# Mutating a nanobody against UPF0102 protein MYXO_02894

Our target is the UPF0102 protein MYXO_02894, from Myxococcia.

Here is its sequence: MTIEPQDRRRALGAAGEACAASHLESQGYRVLARNVRAGGVEIDLIVERAGLVVFVEVKTRSGRGFGLAHEAVDARKRARLVRGAAAWLASQSRPARRVRFDVISCERAAGGGFHLQHLEAAFDAGG

And here is our starting nanobody, numbered sequentially along the chain: EVQLQESGGGLVQAGGSLRLSCAASGSISSIIAMGWYRQAPGKQREVVAVIANRGFTLYVDSVKGRFTISRDNAKNTVYLQMNSLKPEDTAVYYCNVLLRSEGDTEEWGKGTLVTVSS

In silico complex, binder last:
Amino acid sequence: MTIEPQDRRRALGAAGEACAASHLESQGYRVLARNVRAGGVEIDLIVERAGLVVFVEVKTRSGRGFGLAHEAVDARKRARLVRGAAAWLASQSRPARRVRFDVISCERAAGGGFHLQHLEAAFDAGG
Amino acid sequence: EVQLQESGGGLVQAGGSLRLSCAASGSISSIIAMGWYRQAPGKQREVVAVIANRGFTLYVDSVKGRFTISRDNAKNTVYLQMNSLKPEDTAVYYCNVLLRSEGDTEEWGKGTLVTVSS
């Protein structure tokens, strides 16, 4: 069976997102939504714990991802994520008291799993 | 269609305060969030503060505790109270609204310059 290159990339991204979701659940978060579009922005994961809503960007790479993940969270990306979060929260019936923006990097390990790095409060936003 | 009118920028000494205002007019029932962004020379435009429907507010860490965003719904006006100003707050400040429409869209003000001298 031959898998197309774009199918491998899609499968890698989906596996990375599943890995991130499982990590967050092990930390006591509940997943509210996945791969949603709001405010013209696609949001990878939205999770909640004790009134804290966290908007999560998932980066999946087959190599050295951690430095690039930090560089990928520039001012323009932050503004877009804030816009998406505002739009999504405006559609919810209950208010969020606090929000946070996280990045999770999932790097494919030689053994077939993922090395995961979770950067909480990946950029300066609060509420 | 929404139109934005900003005011309140100017020159201020470090440690001082300014209050920015942005009045929205037109199809204002579609507004779901209002906010302030800023752009310093040679830098990307960055979010400063956002206030969404139902009162959720968000601040960038560098202004948290110094700046306060608020909204007067009767006047459809968003404010940014800026206290304890620092030279690094020098930028053009832009009002922004997020509109509920197919695909959600933004409208931007023309910007108001804030200069903080040391």
């Amino acid at each position: 069976m031959t898998i197309e290159p774009q199918d491998r990339r899609r499968a890698l991204g989906a596996a990375g997102e599943a890995c991130a979701a499982s990590h967050l659940e092990s930390q006591g978060y509940r997943v509210l939504a996945r791969n949603v579009r709001a405010g013209g922005v696609e949001i990878d994961l939205i999770v909640e714990r004790a009134g804290l809503v966290v908007f999560v960007e998932v980066k999946t790479r087959s190599g050295r991802g951690f430095g690039l993940a930090h560089e990928a969270v520039d001012a323009r990306k932050r503004a877009r994520l804030v816009r998406g979060a505002a739009a999504w929260l405006a559609s919810q019936s209950r208010p969020a008291r606090r929000v946070r923006f996280d990045v999770i990097s999932c790097e494919r390990a030689a053994g077939g799993g993922f090395h995961l790095q979770h950067l909480e409060a990946a950029f300066d936003a609060g509420g | 269609e929404v139109q934005l009118q900003e005011s309140g920028g100017g020159l201020v000494q470090a440690g001082g305060s300014l209050r920015l205002s942005c009045a929205a007019s037109g199809s204002i029932s579609s507004i779901i969030a209002m906010g302030w962004y800023r752009q310093a020379p040679g830098k990307q435009r960055e979010v400063v503060a956002v206030i969404a429907n139902r009162g959720f507010t968000l601040y960038v860490d560098s202004v948290k505790g110094r700046f306060t965003i608020s909204r007067d719904n009767a006047k459809n006006t968003v404010y940014l109270q800026m206290n304890s100003l620092k030279p690094e707050d020098t930028a053009v400040y832009y009002c922004n609204v997020l509109l509920r429409s197919e695909g959600d869209t933004e409208e931007w003000g023309k910007g108001t310059l804030v200069t903080v001298s040391s």

Nobody has measured binding here, so every structure and outcome you meet is a computed prediction.

## Design 1: R54Y/D104W

Adding R54Y/D104W to the binder is predicted to make binding much weaker. Beforehand, binder R54, in CDR2, only grazes target Q92 and S93, while binder D104, in CDR3, hydrogen-bonds to the backbone of target G39. Afterwards, the nanobody cannot be placed with confidence. Losing that bond may matter, but we cannot separate the two mutations. The starting nanobody remains the template, by which I mean the best design so far, the one we mutate next.

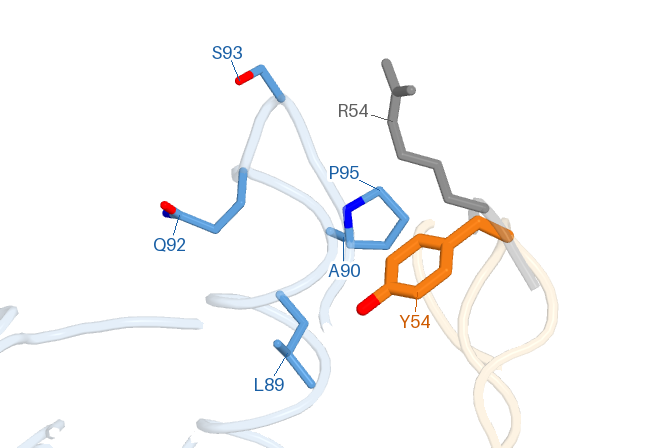
R54Y near target L89, A90, Q92, S93 and P95, with the old side chain gray, the new one orange and target residues blue. The close-ups each come from a single predicted structure, whose polar contacts are dashed; the text counts only contacts that most of the models share.

## Design 2: I32T

Applied to the template, I32T strongly disfavors predicted binding. Binder I32, in CDR1, rests against A87 on a target helix, and with threonine there we get no reliable complex. Threonine is smaller and more polar, so I infer that this spot needs a hydrophobic contact. We keep isoleucine.

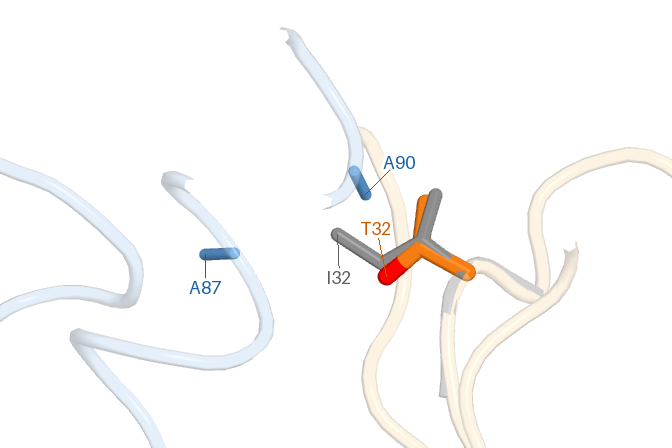
I32T beside target A87 and A90, with the variant laid onto the template's pose.

## Design 3: F56N/L58I

F56N/L58I probably leaves the binder holding the target more tightly, according to the prediction. Both positions are in CDR2. Binder F56 lies against target L89 and V99; asparagine keeps the L89 contact and adds a hydrogen bond to the backbone of target A96. At 58, isoleucine retains target V82 and F101 but lets go of A125. An amide suits the exposed backbone of a loop, though either mutation could account for the gain. Both go into the template.

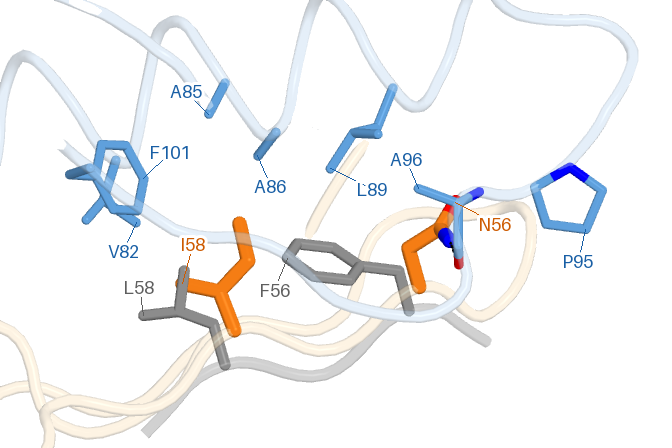
F56N/L58I among target V82, L89, P95, A96 and F101.

## Design 4: A33V

Computed binding strength for the A33V variant is far higher than for the template. Alanine at this CDR1 position hardly reaches target A86, whereas valine sits against it. And look at CDR2: binder A52 now meets target A90, binder I58 reaches target G126, and binder Y59 forms a backbone-to-backbone hydrogen bond with that glycine. Filling a small hydrophobic gap seems to settle the wider interface. We carry V33 forward.

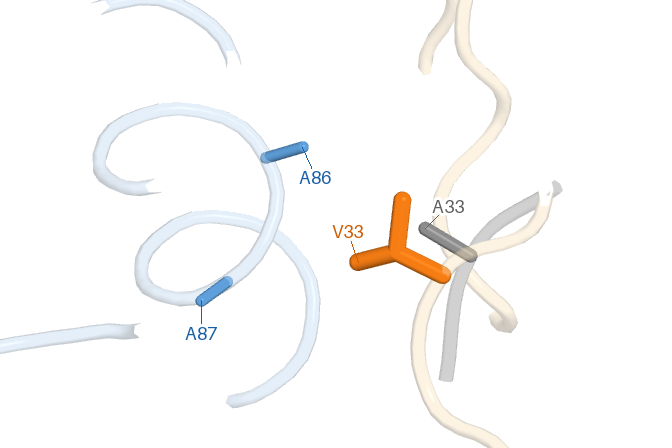
A33V next to target A86 and A87.

## Design 5: I32T/N53G

Now take I32T/N53G; relative to the template, modelled binding deteriorates sharply. Binder residue 32 loses target A87 and merely brushes A90, as binder residue 53 does before and after. Backbone hydrogen bonds to target G126 and D124 also disappear. Glycine may loosen CDR2, but I32T has already done badly alone, so it is the likelier culprit. We take neither.

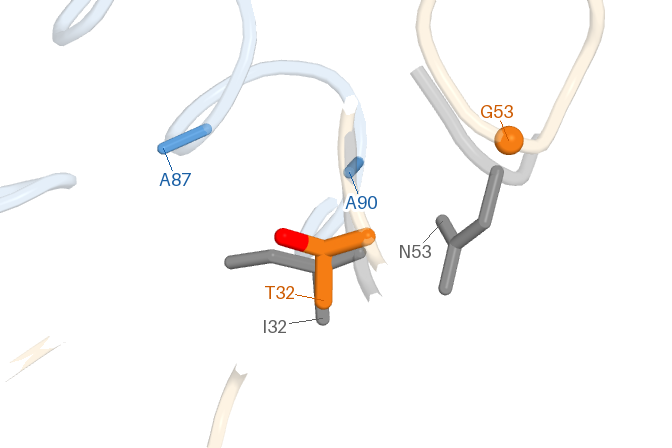
I32T/N53G with target A87 and A90.

## Design 6: V50F

The V50F variant is one to drop, with far worse predicted binding. Binder V50, in CDR2, meets V82 on the target helix, and phenylalanine leaves us without a trustworthy pose. Presumably the ring is too bulky for a space that valine fits.

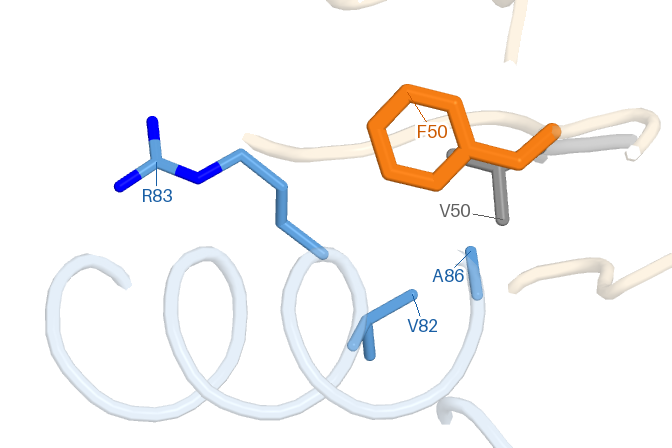
V50F facing target V82, R83 and A86.

## Design 7: I32F/N56L

Putting I32F/N56L into the binder is expected to weaken binding greatly. Phenylalanine at 32 keeps target A87 and adds A90. Leucine at 56 keeps target L89 but gives up P95 and A96, including the hydrogen bond, which its side chain cannot make. Elsewhere, binder Y37 gains target A79, and binder E106 loses its packing against target R83. The missing bond is a plausible cause, though the new ring could contribute. The template stands.

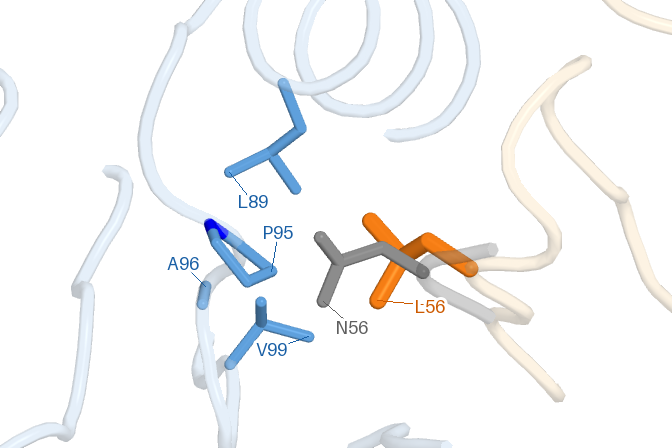
N56L with target L89, P95, A96 and V99.

## Design 8: L98M

On the template, L98M disfavors computed binding. Binder L98, in CDR3, leans on target R83, and methionine reaches target G39 and A87 as well. So the contacts do not explain this loss, although holding a more flexible side chain still may carry a cost. Leucine stays.

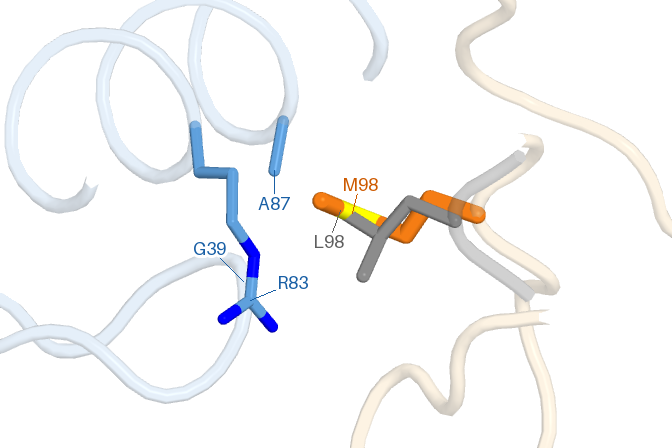
L98M among target G39, R83 and A87.

## Design 9: N56G/Y59F

N56G/Y59F is predicted to leave the binder attached much less tightly. Glycine at 56 has no side chain to offer target L89 or P95, and the hydrogen bond to target A96 goes. Binder residue 59, also in CDR2, loses its backbone bond to target G126, and binder R54 loses one to target Q92. Binder Q44 picks up target R76, but CDR2 seems to loosen broadly. We cannot divide the blame, and we keep neither mutation.

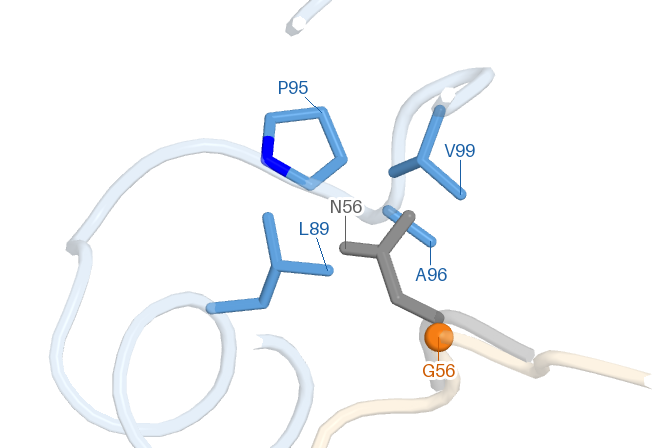
N56G near target L89, P95, A96 and V99.

## Design 10: I58M

Modelled binding strength for I58M is far lower than for the template. Binder I58 nestles among target V82, A85, A86, V99, F101 and G126. Methionine gains L89 but loses V82 and G126, and the neighbouring backbone bond from binder Y59 goes too. Both side chains are hydrophobic, so I suspect that shape matters, with branched isoleucine fitting better. We keep I58.

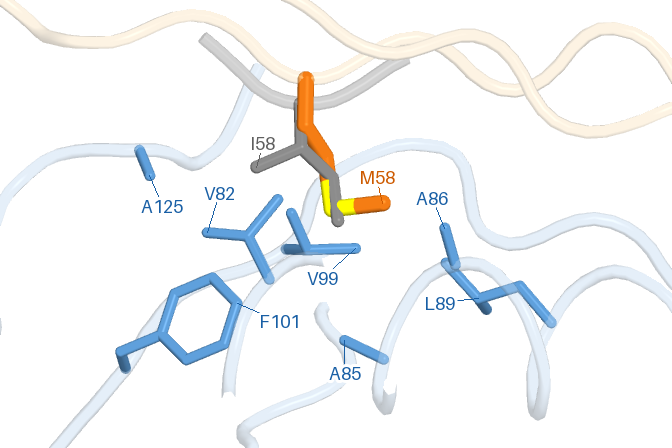
I58M among target V82, A85, A86, L89, V99 and F101.

## Design 11: N56D

Next comes N56D; relative to the template, predicted binding deteriorates. Aspartate still touches target L89 and P95 and still hydrogen-bonds to the A96 backbone, though it no longer nestles against that residue. Binder K64 gains a salt bridge with target D124, while binder I58 loses target G126. The shape hardly changes, so the cost may lie in putting a charge beside nonpolar residues. Asparagine stays.

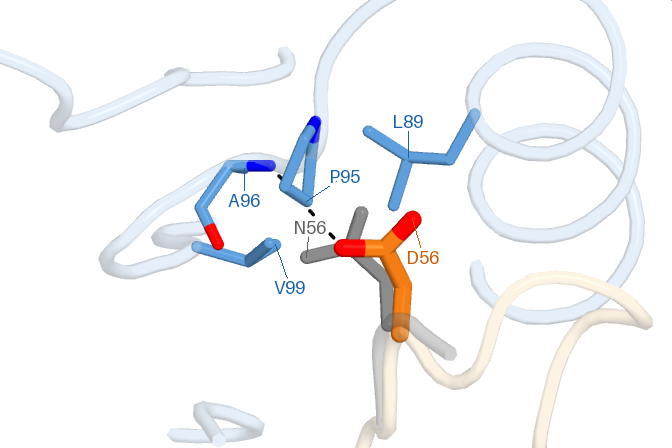
N56D beside target L89, P95, A96 and V99.

## Design 12: R54N

The R54N variant is a keeper, predicted to bind the target better. In the template, binder R54 hydrogen-bonds to the backbone at target A90 and Q92. Asparagine bonds to the L89 backbone instead and lies against target L89 and P95. In the binder's framework, V47 also gains target R78. The shorter, neutral side chain may let CDR2 sit more snugly where the helix ends. This is our new template.

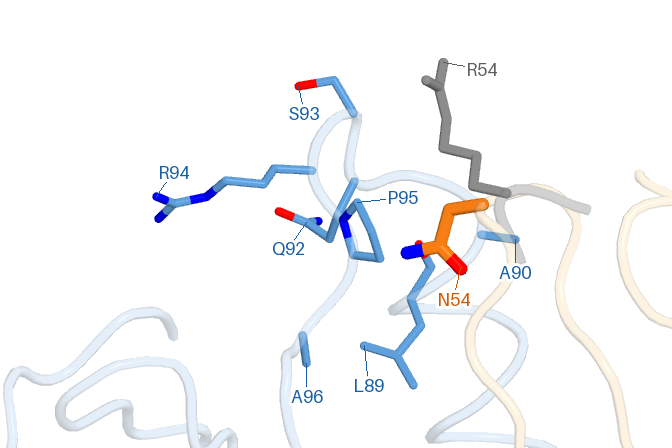
R54N with target L89, A90, Q92 and P95.

## Design 13: I58M/Y59L

Adding I58M/Y59L should, by the prediction, make binding weaker. Locally, little is lost: methionine keeps isoleucine's partners and adds target A85 and A86, and leucine preserves the backbone bond to target G126. The losses are in the framework, where binder E46 loses its salt bridge to target R78, binder V60 leaves that arginine, and binder D61 loses its hydrogen bond to target A125. Perhaps the pair shifts this edge of the interface. We adopt neither.

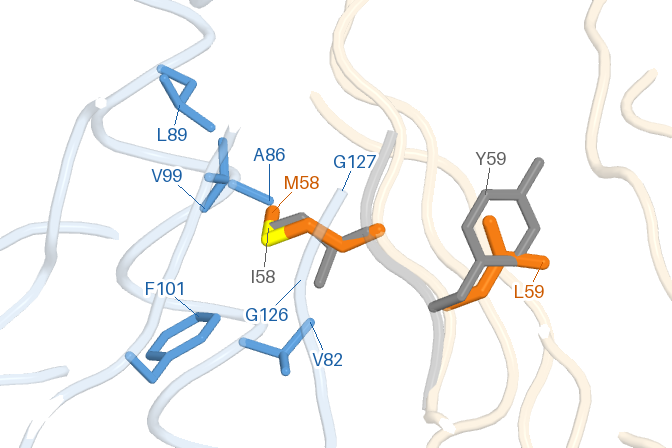
I58M/Y59L near target V82, A86, V99, F101 and G126.

## Design 14: V33A

Applied to the template, the reversal V33A disfavors modelled binding. Alanine again scarcely reaches target A86. Binder A52 shifts from target A90 to A86, and binder I58 loses target V99 and G126. That supports the idea that valine helps seat CDR2, and we keep it.

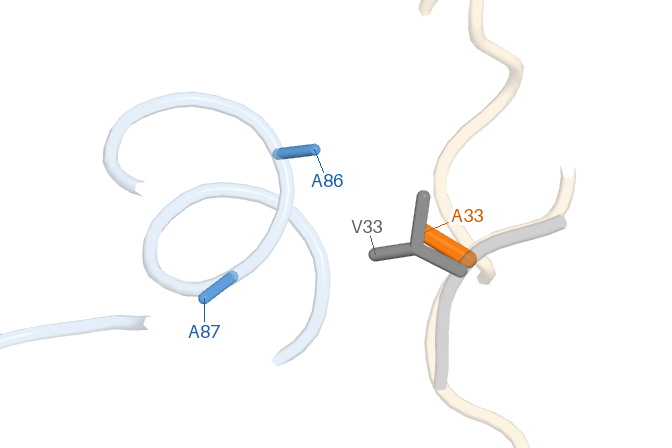
V33A next to target A86 and A87.

## Design 15: Y59R

Y59R is expected to leave the binder holding on about as tightly as before. Arginine makes the same hydrogen bond to target G126, although binder V60 loses target R78. Because that bond runs from backbone to backbone, it can plausibly survive a very different side chain. With nothing gained, the template keeps tyrosine.

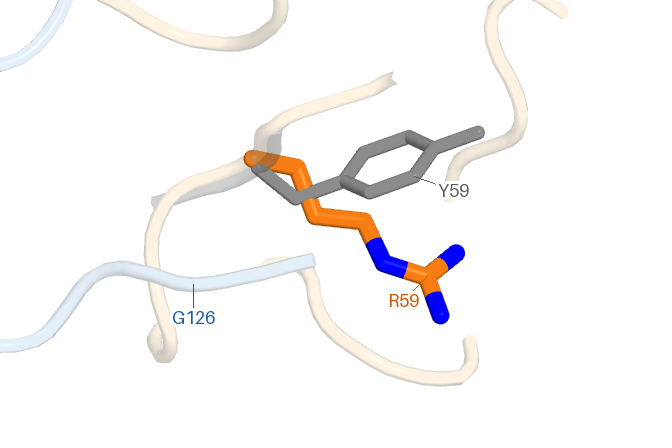
Y59R beside target G126.

## Design 16: N56Y

Predicted binding strength for N56Y is far lower than for the template. Tyrosine keeps target L89, P95 and A96, hydrogen bond included, so its own contacts do not tell us why. Elsewhere, the binder gains contacts with target A79, A87 and A90, but binder E46 and V47 release target R78, and binder N54 leaves target P95. Making room for the ring may tilt the nanobody. We stay with asparagine.

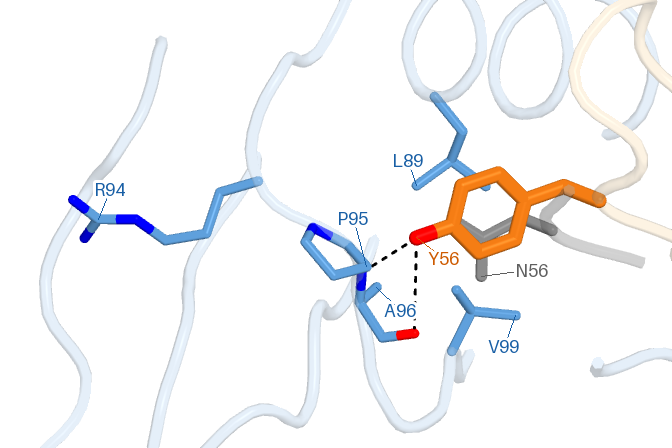
N56Y among target L89, R94, P95, A96 and V99.

## Design 17: T57R

Now consider T57R; relative to the template, computed binding is essentially unchanged. Threonine and arginine at this CDR2 position both just skim target G126 and G127, which suggests that the side chain contributes little. Binder K64 gains a contact with target G126, to no evident benefit. Threonine stays.

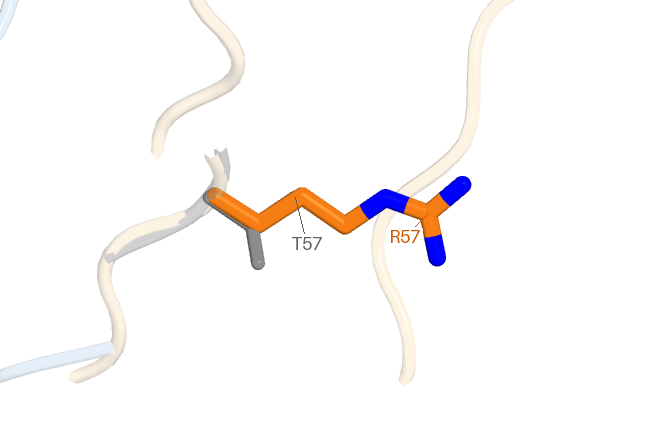
T57R, with no target residue close enough to be drawn.

## A33V/R54N/F56N/L58I together

Our best design overall is design 12, which carries A33V/R54N/F56N/L58I. It is predicted to bind far better than the starting nanobody, and its interface is modelled with confidence.

Here is its sequence: EVQLQESGGGLVQAGGSLRLSCAASGSISSIIVMGWYRQAPGKQREVVAVIANNGNTIYVDSVKGRFTISRDNAKNTVYLQMNSLKPEDTAVYYCNVLLRSEGDTEEWGKGTLVTVSS

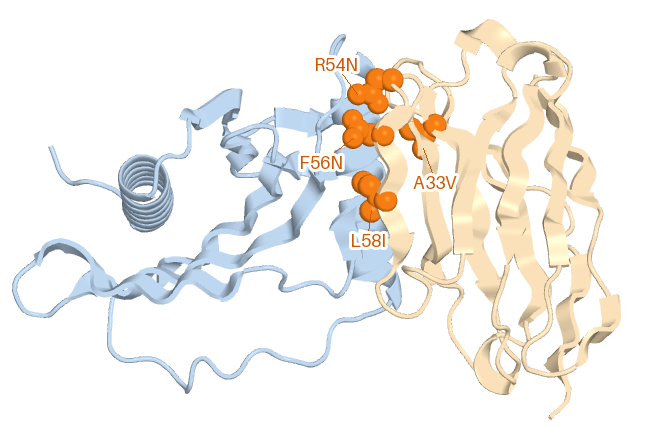
The whole final complex, with the target pale blue, the binder pale orange and side chains that differ from the start as orange spheres.

So what does this target want from a binder? Along its helix from V82 to A90, the predictions favor modestly sized hydrophobic side chains: binder I32 on target A87, V33 on A86, V50 on V82 and A52 on A90. Beside the helix, they favor branched isoleucine at binder 58, against target V82, V99, F101 and G126.

Around target L89, P95 and A96, they favor small, neutral amides, with binder N54 and N56 each combining close contact with a hydrogen bond to the target's backbone. Binder Y59 and D61 hold the target's tail through backbone bonds, and arginine is tolerated at 57 and 59. Binder E46 and E106 form salt bridges with target R78 and R83, and binder D104 bonds to target G39, although none of those acidic residues is tested alone.

As for what to avoid in the binder, the predictions argue against threonine at 32, alanine at 33, phenylalanine at 50, methionine at 58 or 98, and aspartate or tyrosine at 56. They favor side chains that fit while leaving their neighbours' contacts intact, because touching more of the target is not enough by itself.